# Antibody substitutions against a pyridoxamine 5'-phosphate oxidase family protein

The target is a pyridoxamine 5'-phosphate oxidase family protein from Reichenbachiella sp., and the binder is an antibody Fv with a heavy and a light chain. The site poses a mixed chemical problem. Greasy target residues (M97, L98, L100, M105, P106, F124) lie among polar ones (T48, S49, S102), an acid (E94) and two lysines (K121, K127). A binder has to cover the first group without stranding the others.

Structures and outcomes alike are computed, not measured: they are likely, but unverified, predictions from a structural model. Numbering runs sequentially along each chain.

Target sequence: MLGKLANDQIDNLLHGEKVGRLACQQDGMTYIVPVSYAYKGGQVYIHTSEGQKIEMMRMNPNVAFEVDRIMDMNNWQSAVLTGTYKELEGKEIEEAMLILTSRFMPFRTSETVPSKYGMEKIHFDQKPKTRSVVFKIEVLEKTGRYEKG

Starting design: VH: QVQLQESGPGLVKPSETLSLTCTVSGGSIKSSGYLWGWIRQPPGKGLEWIGSIQYVGNTLYNPSLKSRVTISVDTSKNQFSLKMNSMTAADTAVYYCARLVIELIPDFFGSFLLYIDYWGQGTLVTVSS VL: QSALTQPPSVSGAPGQRVAISCTGSSANIGAGNAVHWYQQLPRTAPKLLIYGNDDRPSGVPDRFSGSQSGTSASLVITGLQPEDEADYFCQSFDDSLKALVFGTGTKVTVL

Co-folded model of the target and the binder:
């Protein structure tokens, strides 16, 4: 069965996953990369290094964000969000880092949903040397599709 | 300069509940870059982490103690607390409150630093009848 | 059984070099989790000495250094001083236990 996800199913998918694909565009050049994210209050929060995607989004804040869960060829869910890049400052960074920390730390509340796309830890001696940016995607539209066999 | 001070009873009877409070001064407990934790040290022995809390209420506990430990925070008083049920003689130790630094590594999923940058002076808790 | 093992004691004369090992496993140091070190002077609380394998906080002398390789870490004290006589503990995070874990502790004696 092929269909469209309802809004609450899209939200469940976004809450259940930890990695999405961020798409940005500037002057006809398209860039897409996987990113770690947290979803809260209908918004997407990301902590990332300075670099090409940040420079592009500062120039053109219109972005797309995709999340999926693929069990097999006949069983999958996918959501695409469109929205705008907003770089966070001051207290907004503090609030975003609490959300991200809650998502990626093994706090007392049990998280029993495993990620399908294994998470790669760095060995600490490979720590990035560039400055970091905390931003959110102010979500404008959400669409989702699925197949269930 | 941040300072941490433990307070609570030094003597607890077996099977009763330990209740300790840590008062934070020289800085705010409300920060995303820190957890607030408890570590204990039996006399002449090593260190054991009990658990930690973010100021918004999220907790992380040592699994070996989790069933009898509750850590809480009172942001209005700039304090956090430890309750430990069912105390035995094996729980006799110096109890430290601590500030832990948490640093998420950007772009690397689930990678972080977690270490203690400030310790309280410690308070001896003896479990005896 | 401790997740991180240290020698119970090491000793050296003033001016000498001592090294303290911290042996872990694939669930902690071997998983790429950083090692931190604490100094505990007699009858005092522990104090942060090294974090992130090899970084020194402000005020820690450069004769203290840390390193990590494989499933183990090492704290090295060069130019050993009488005030370095203390207990030293390593600490990491264990992914399997989902817990902070401390080493068994090493007493450094200055002869």
């Amino acid at each position: 069965m092929l269909g469209k996800l309802a809004n609450d199913q899209i939200d469940n998918l976004l809450h259940g996953e930890k990695v999405g694909r961020l798409a940005c565009q500037q002057d006809g050049m398209t860039y897409i990369v996987p990113v770690s994210y947290a979803y809260k209050g209908g918004q997407v929060y990301i902590h990332t290094s300075e670099g090409q995607k940040i420079e592009m989004m500062r120039m053109n804040p219109n972005v797309a964000f995709e999340v999926d869960r693929i069990m097999d060829m006949n069983n999958w869910q996918s959501a695409v969000l469109t929205g705008t890049y907003k770089e966070l400052e001051g207290k907004e960074i503090e609030e975003a880092m609490l959300i991200l920390t809650s998502r990626f730390m093994p706090f007392r509340t049990s998280e029993t949903v495993p990620s399908k796309y294994g998470m790669e830890k760095i060995h600490f001696d490979q720590k990035p040397k560039t400055r970091s940016v905390v931003f959110k995607i102010e979500v404008l539209e959400k669409t989702g599709r699925y197949e269930k066999g | 300069q941040v300072q941490l001070q433990e307070s609570g009873p030094g003597l607890v009877k077996p099977s009763e509940t330990l209740s300790l409070t840590c008062t934070v001064s020289g800085g705010s407990i409300k920060s995303s870059g820190y957890l607030w934790g408890w570590i204990r040290q039996p006399p002449g022995k090593g260190l054991e982490w009990i658990g930690s809390i973010q100021y918004v209420g999220n907790t992380l506990y040592n699994p070996s103690l989790k069933s009898r430990v509750t850590i809480s925070v009172d942001t209005s008083k700039n304090q956090f607390s430890l309750k430990m049920n069912s105390m035995t003689a094996a729980d006799t130790a110096v109890y430290y409150c601590a500030r832990l630094v948490i640093e998420l590594i950007p772009d690397f999923f689930g990678s972080f630093l977690l270490y203690i940058d400030y310790w309280g002076q410690g308070t001896l808790v003896t479990v005896s009848s | 059984q401790s997740a991180l093992t240290q020698p119970p004691s090491v000793s050296g004369a003033p001016g000498q070099r001592v090294a303290i090992s911290c042996t872990g496993s694939s669930a902690n140091i071997g998983a790429g989790n950083a090692v931190h070190w604490y100094q505990q002077l007699p009858r005092t609380a522990p104090k942060l000495l090294i974090y992130g394998n090899d970084d020194r906080p402000s005020g820690v002398p450069d004769r203290f250094s840390g390193s990590q390789s494989g499933t183990s870490a090492s704290l090295v004290i060069t130019g050993l001083q009488p005030e370095d006589e203390a207990d030293y503990f390593c600490q990491s995070f264990d992914d399997s236990l989902k817990a902070l874990v401390f080493g068994t502790g090493t007493k450094v004696t200055v002869l």

In the starting model, heavy CDR-H3 supplies most of the contacts, heavy S32 and V56 meet the E94 to L98 stretch, and the light chain reaches K121 and F124. The starting design is the first working design.

## Round 1: heavy L to D at 104, light A to V at 34, light D to E at 95

In comparison to the working design, the binder carrying these three substitutions shows a predicted loss of affinity, so it is set aside. Heavy L104, in CDR-H3, packs against target M97, L100 and T101; D104 instead hydrogen-bonds to H47 and touches F104. In the light chain, V34 loses the contact with F124, and E95 loses the salt bridge to K121. The pose also shifts. Placing a charge where leucine met greasy residues probably hurts, though the three effects cannot be separated.

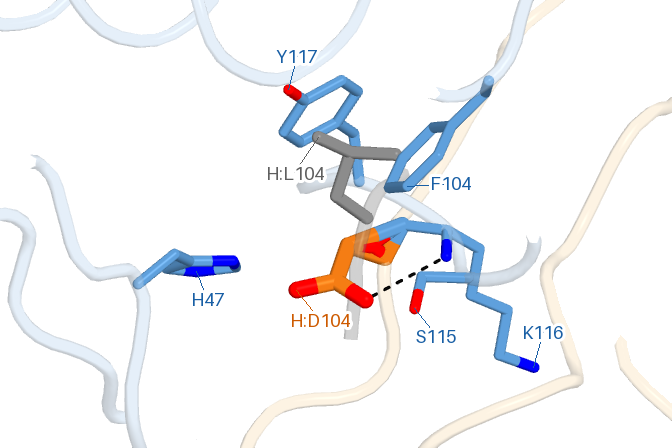
Heavy L to D at position 104, old side chain gray and new one orange, with target residues H47, F104, S115, K116 and Y117 in blue. The close-ups each come from a single predicted structure, whose polar contacts are dashed; the discussion ignores those that don't recur across predictions.

## Round 2: light A to G at 31

Mutation: light A to G at position 31. Binding call: predicted to be about unchanged relative to the working design, which stays in place. Light A31, in CDR-L1, only grazes target K121 and H123, and G31 grazes K121 alone. Removing one methyl group from the edge of the interface plausibly costs little. Heavy S32 also loses its packing on E94 in this model.

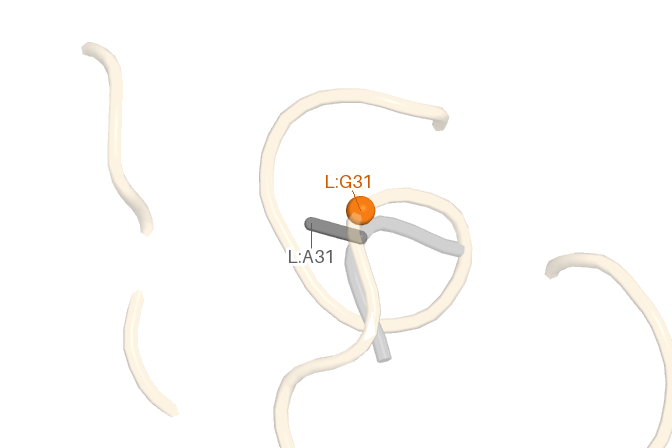
Light A to G at position 31, with no target residue close enough to be drawn.

## Round 3: heavy L to I at 60, heavy D to Y at 107, light D to H at 95

Where these three substitutions are made, the binder's predicted affinity slips, and the working design is kept. Heavy L60, in CDR-H2, packs on target P106. Heavy D107, in CDR-H3, hydrogen-bonds to T48 and S49, and light D95, in CDR-L3, pairs with K121. The model gives no dependable placement for the new side chains. Both aspartates give up a carboxylate that serves polar or basic partners, a likely but unisolated cause.

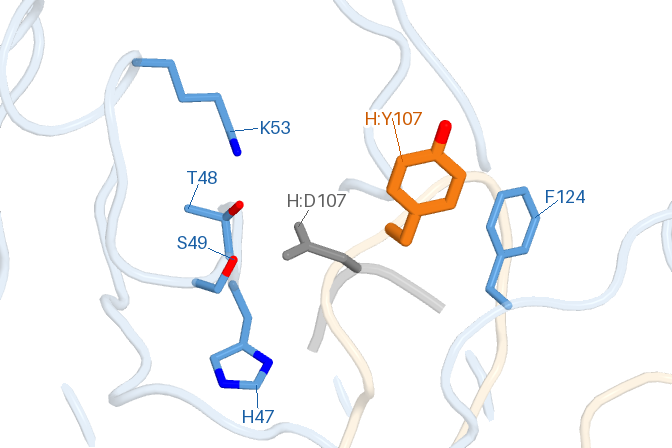
Heavy D to Y at position 107, with target residues H47, T48, S49, K53 and F124.

## Round 4: heavy S to T at 32, heavy L to R at 114

In comparison to the working design, the binder carrying this pair shows a large predicted loss of affinity and is not carried forward. Heavy S32, in CDR-H1, gives a backbone hydrogen bond to target E94 and packs on E94, M97 and L98. Heavy L114, late in CDR-H3, makes only slight contact with M105. Neither replacement can be placed reliably. Threonine adds bulk at a close contact and arginine adds charge near a greasy residue; either could contribute.

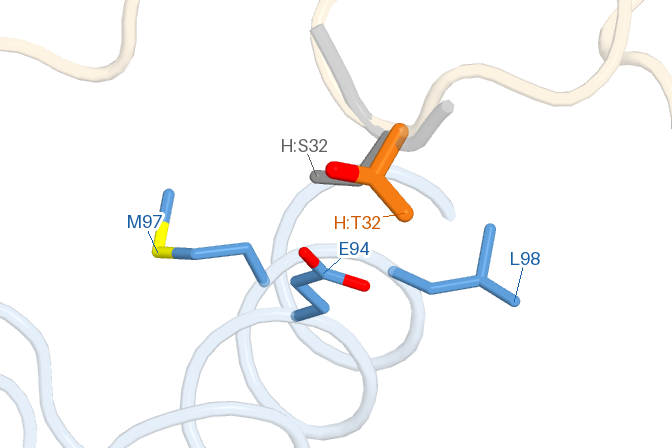
Heavy S to T at position 32, with target residues E94, M97 and L98.

## Round 5: heavy F to Y at 112

Mutation: heavy F to Y at position 112. Binding call: predicted to be about unchanged relative to the working design, which stands. This CDR-H3 residue packs on target M105 as phenylalanine and on neighboring P106 as tyrosine. Both side chains are aromatic, so one greasy contact probably stands in for the other. Heavy S32 loses its packing on E94, without an evident net cost.

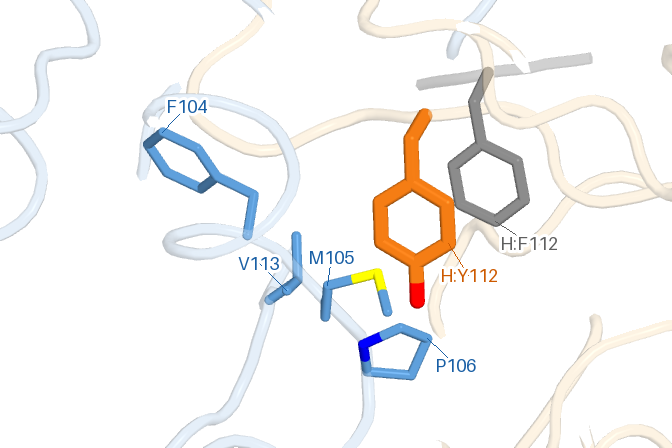
Heavy F to Y at position 112, with target residues F104, M105, P106 and V113.

## Round 6: heavy L to V at 104, heavy F to I at 108

Where these two CDR-H3 substitutions are made, the binder's predicted affinity slips, and the working design is unchanged. Heavy L104 covers target M97, L100 and T101, while heavy F108 lies against I122 and P128. The replacements have no trustworthy modelled position. Both are greasy but smaller, so lost coverage is a reasonable inference; which position matters more is unknown.

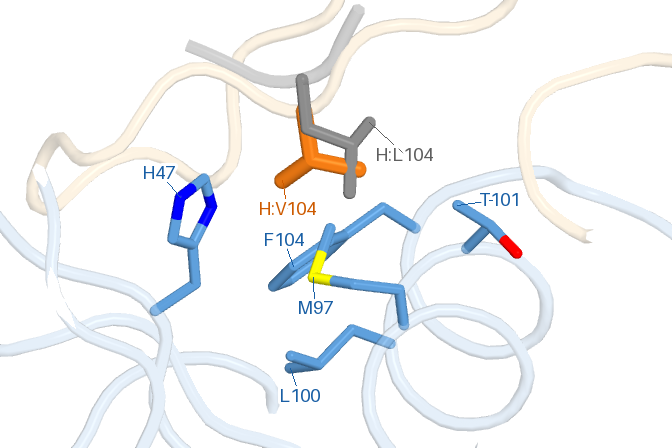
Heavy L to V at position 104, with target residues H47, M97, L100, T101 and F104.

## Round 7: heavy L to H at 104, heavy F to M at 108, heavy F to I at 109

In comparison to the working design, the binder carrying this trio shows a predicted loss of affinity and goes no further. H104 leaves target M97, L100 and T101 and hydrogen-bonds to H47. M108 widens its reach, from I122 and P128 to F124, Q126 and K127 as well. I109 keeps V19 but exchanges S36 for V35. The pose shifts, and heavy N58 loses its hydrogen bond to S102. Since M108 gains contacts, the polar histidine at 104 is a more likely source of the loss, though this is not isolated.

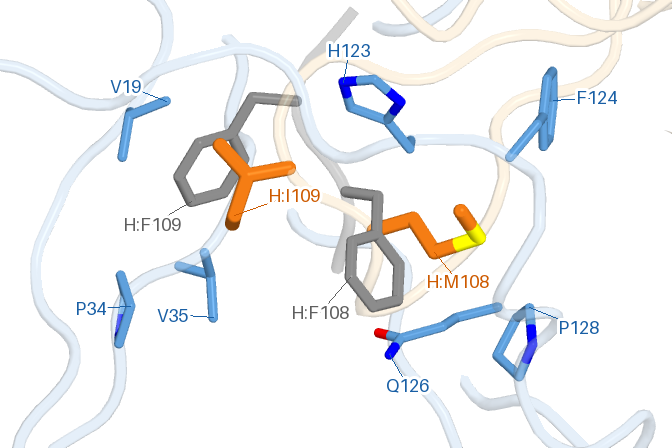
Heavy F to I at position 109 and F to M at position 108, with target residues V19, P34, V35, H123, F124, Q126 and P128.

## Round 8: heavy L to I at 60, heavy F to W at 109, light K to Q at 98

Mutation: heavy L to I at 60 and F to W at 109, with light K to Q at 98. Binding call: predicted to be about unchanged relative to the working design, which is retained. I60 keeps target P106 and adds F107. W109 holds V19 but trades S36 for P34. In CDR-L3, light K98 has no steady contact, and Q98 just reaches P106. Greasy bulk is conserved at both heavy positions, which may be why the balance holds despite a shifted pose.

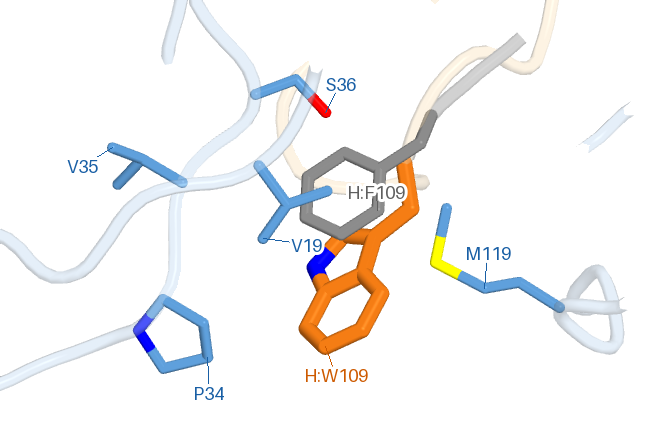
Heavy F to W at position 109, with target residues V19, P34, V35, S36 and M119.

## Round 9: heavy S to R at 32

Where heavy S to R is made at position 32, the binder's predicted affinity falls sharply, and the substitution is dropped. The small serine sits against target E94, M97 and L98. No reliable position emerges for R32. Arginine's positive charge might be expected to suit E94, so its size is the likelier problem in this close contact.

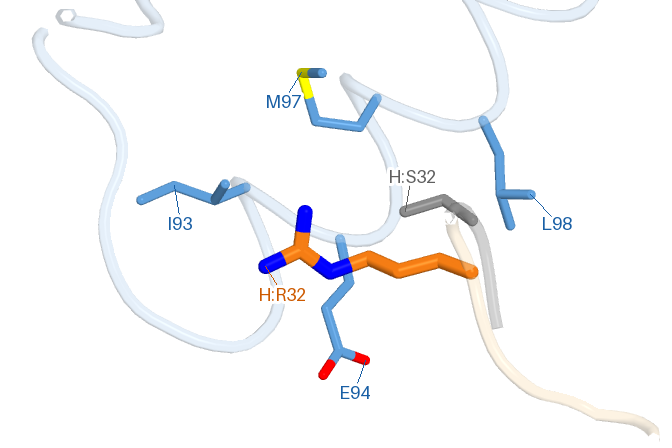
Heavy S to R at position 32, with target residues I93, E94, M97 and L98.

## Round 10: light Y to N at 51

In comparison to the working design, the binder carrying light Y to N at position 51 shows a predicted gain in affinity, and it becomes the new working design. This framework residue has no steady target contact before or after. Elsewhere, light D55 forms a salt bridge with target K127 and heavy Q54 packs on L98, while heavy S32 loses packing on E94. The new charge pairing may help, but the contacts do not show how position 51 brings it about.

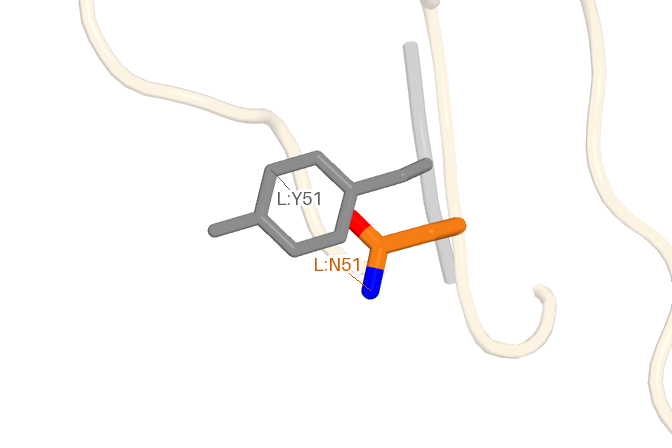
Light Y to N at position 51, with no target residue close enough to be drawn.

## Round 11: heavy P to L at 106, heavy F to G at 108, light G to V at 52

Mutation: heavy P to L at 106 and F to G at 108, with light G to V at 52. Binding call: predicted to be weakened relative to the working design, which stays as it was. L106 gains a backbone-to-backbone hydrogen bond with target S36 and packs on S36 and H47, leaving T48 and S132. G108 makes a backbone hydrogen bond to S36 but no longer covers I122 and P128. In CDR-L2, V52 packs on K127. Glycine's missing side chain is a plausible cost, not a proven one.

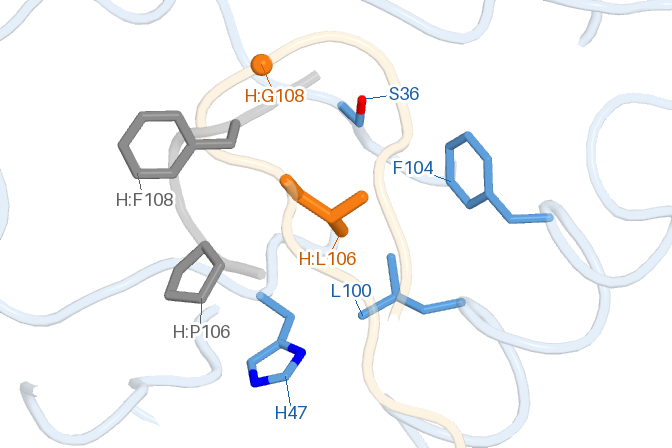
Heavy P to L at position 106 and F to G at position 108, with target residues S36, H47, L100 and F104.

## Round 12: heavy V to G at 56, heavy S to T at 111, light A to S at 34

Where these three substitutions are made, the binder's predicted affinity slips, and none is kept. Heavy V56, in CDR-H2, packs on target L98; G56 scarcely meets it. Heavy S111 loses its side-chain hydrogen bond to the backbone of I122 on becoming threonine, and light S34 has only a weak contact with F124. The pose shifts, and heavy S32 loses its hydrogen bonds to E94. Less greasy cover at 56 and 34 may contribute, but the causes are entangled.

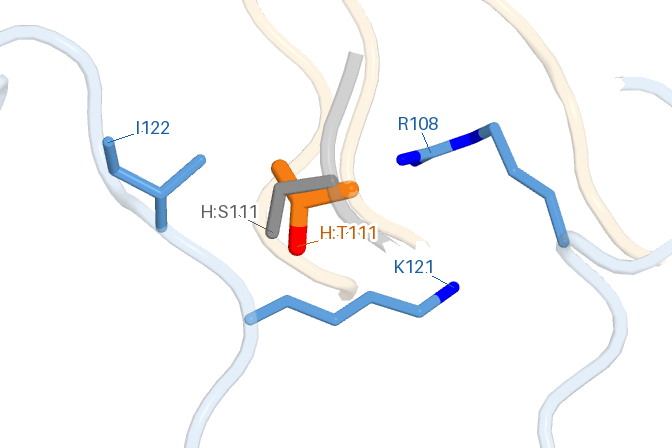
Heavy S to T at position 111, with target residues R108, K121 and I122.

## Round 13: heavy F to M at 108, light K to L at 98

In comparison to the working design, the binder carrying this pair shows a predicted gain in affinity and becomes the new working design. M108 keeps target I122 and exchanges P128 for F124. Light L98 packs on P106, where lysine had no steady contact. Heavy E103 also gains a salt bridge with K127, and light G32 gains backbone hydrogen bonds to H123 and F124. Leucine's greasy side chain suits P106, though the pair's shares of the gain are not separated.

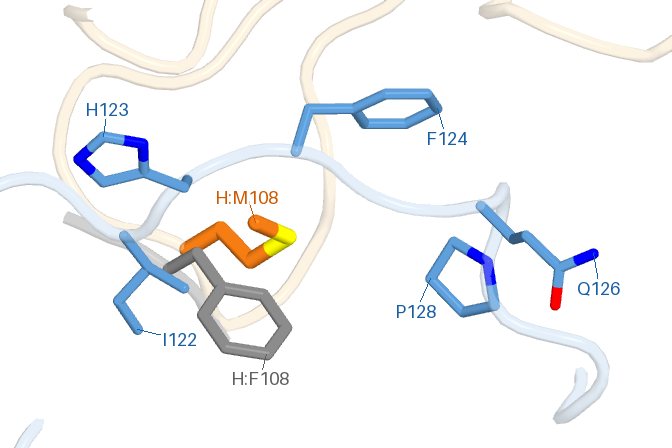
Heavy F to M at position 108, with target residues I122, H123, F124, Q126 and P128.

## Round 14: heavy V to E at 56

Mutation: heavy V to E at position 56. Binding call: predicted to be greatly weakened relative to the working design, which remains. E56 still packs on target L98, so contact alone does not explain the result. A negative charge against leucine is a likely penalty. Heavy S32 also loses its backbone hydrogen bond to E94.

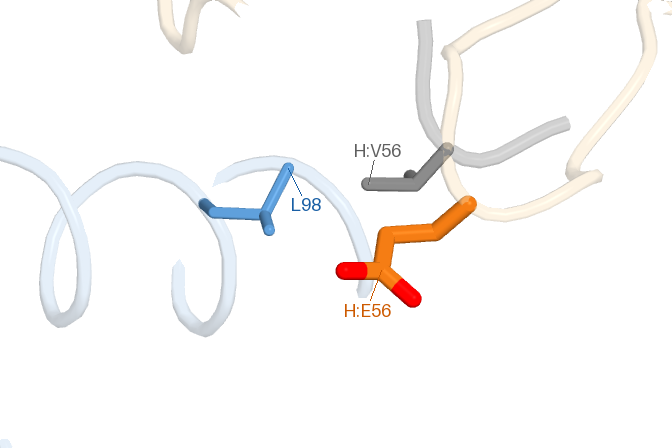
Heavy V to E at position 56, with target residue L98.

## Round 15: heavy S to I at 31, heavy S to T at 111, light A to G at 31

Where these three substitutions are made, the binder's predicted affinity climbs, and all three enter the working design. Heavy I31, like S31, only brushes target E94, and light G31 still brushes K121 and H123. Heavy T111 keeps the side-chain hydrogen bond to the backbone of I122 and adds packing on F124. That extra methyl contact may help, but the trio is not dissected.

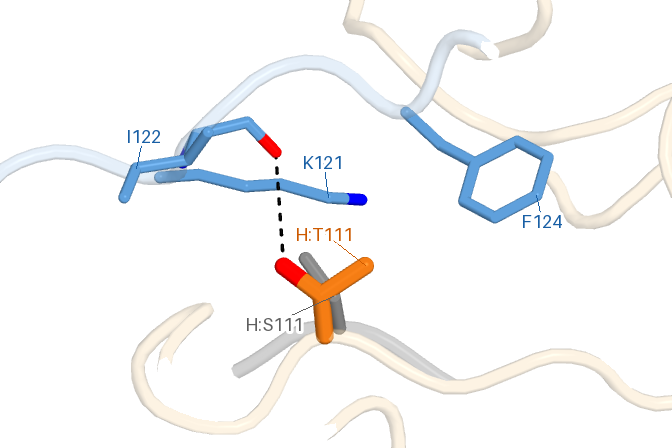
Heavy S to T at position 111, with target residues K121, I122 and F124.

## Round 16: heavy L to H at 100, light D to S at 54

In comparison to the working design, the binder carrying this pair shows essentially no predicted change in affinity, and the working design is kept. Heavy position 100, in CDR-H3, has no steady target contact with either residue. Light D54, in CDR-L2, only skims target Q126, and S54 misses it. Light N51 and D55 lose contacts with K127, yet the prediction barely responds.

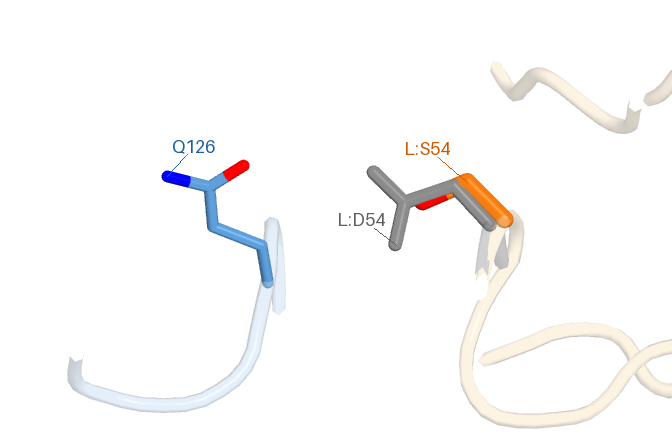
Light D to S at position 54, with target residue Q126.

## Round 17: heavy L to H at 100, heavy P to L at 106, light G to L at 30

Mutation: heavy L to H at 100 and P to L at 106, with light G to L at 30. Binding call: predicted to be improved relative to the working design, which this binder replaces. H100 has no steady target contact, and light L30 merely grazes H123. L106 gives up T48 and P128 but packs on S36, H47 and F104 and forms a backbone-to-backbone hydrogen bond with S36. M108 adds backbone hydrogen bonds to S36 and packs on P34. Leucine's greasy contact with F104 may help, but credit stays shared.

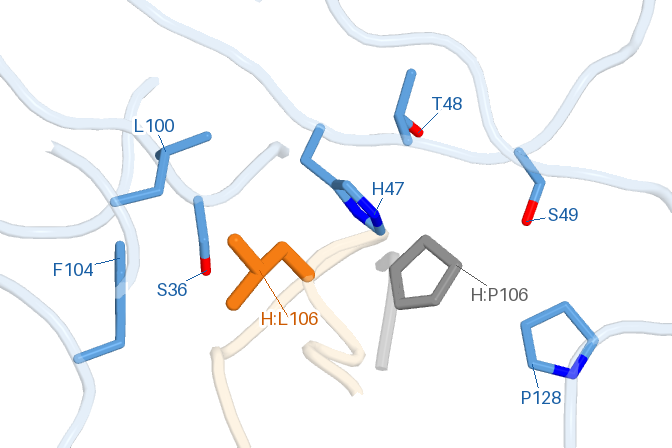
Heavy P to L at position 106, with target residues S36, H47, T48, S49, L100, F104 and P128.

## The final design

The binder from round 17 is the overall best, with a predicted affinity far better than that of the starting design.

Final design: VH: QVQLQESGPGLVKPSETLSLTCTVSGGSIKISGYLWGWIRQPPGKGLEWIGSIQYVGNTLYNPSLKSRVTISVDTSKNQFSLKMNSMTAADTAVYYCARHVIELILDMFGTFLLYIDYWGQGTLVTVSS VL: QSALTQPPSVSGAPGQRVAISCTGSSANILGGNAVHWYQQLPRTAPKLLINGNDDRPSGVPDRFSGSQSGTSASLVITGLQPEDEADYFCQSFDDSLLALVFGTGTKVTVL

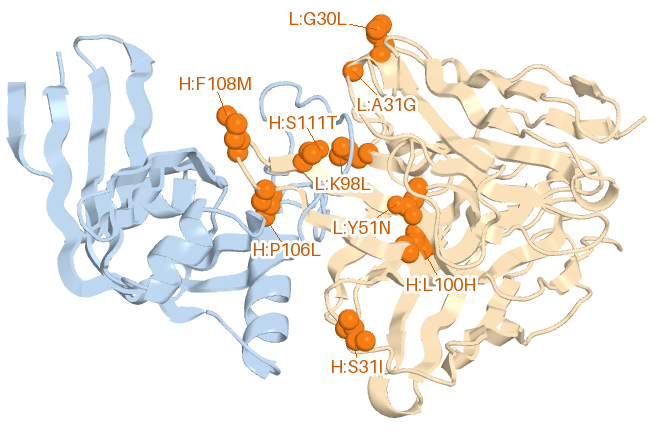
The whole final complex, target pale blue and binder pale orange, with side chains that differ from the start as orange spheres.

## What this target wants from a binder

The predictions favor a greasy CDR-H3 core. Leucine at heavy 104 covers target M97, L100 and T101, and every binder with aspartate, valine or histidine there weakens, always alongside other changes. At heavy 108, methionine appears in both a losing and a winning combination, so its value depends on its companions. Leucine at heavy 106 has the same mixed history. An aromatic residue at heavy 112 is enough, as phenylalanine and tyrosine score alike.

Near E94 and L98, the predictions favor a small serine at heavy 32; arginine alone is very costly, and threonine fails in a pair. Heavy 56 should stay greasy and uncharged: glutamate alone is very costly.

Polar and charged partners need matching. Aspartate at heavy 107 serves T48 and S49, and aspartate at light 95 pairs with K121; combinations replacing them weaken. In the final model, heavy E103 and light D55 both pair with K127, and light N51 hydrogen-bonds to it. The change to asparagine at light 51 is the one gain seen from a single substitution. Light 98 is best predicted as leucine against P106, though it was tested only with heavy M108.

What to avoid, on these predictions, is bulk at heavy 32, charge at heavy 56, and trading heavy L104 for something smaller or polar. Light 31 tolerates glycine, so the rim there offers freedom rather than grip.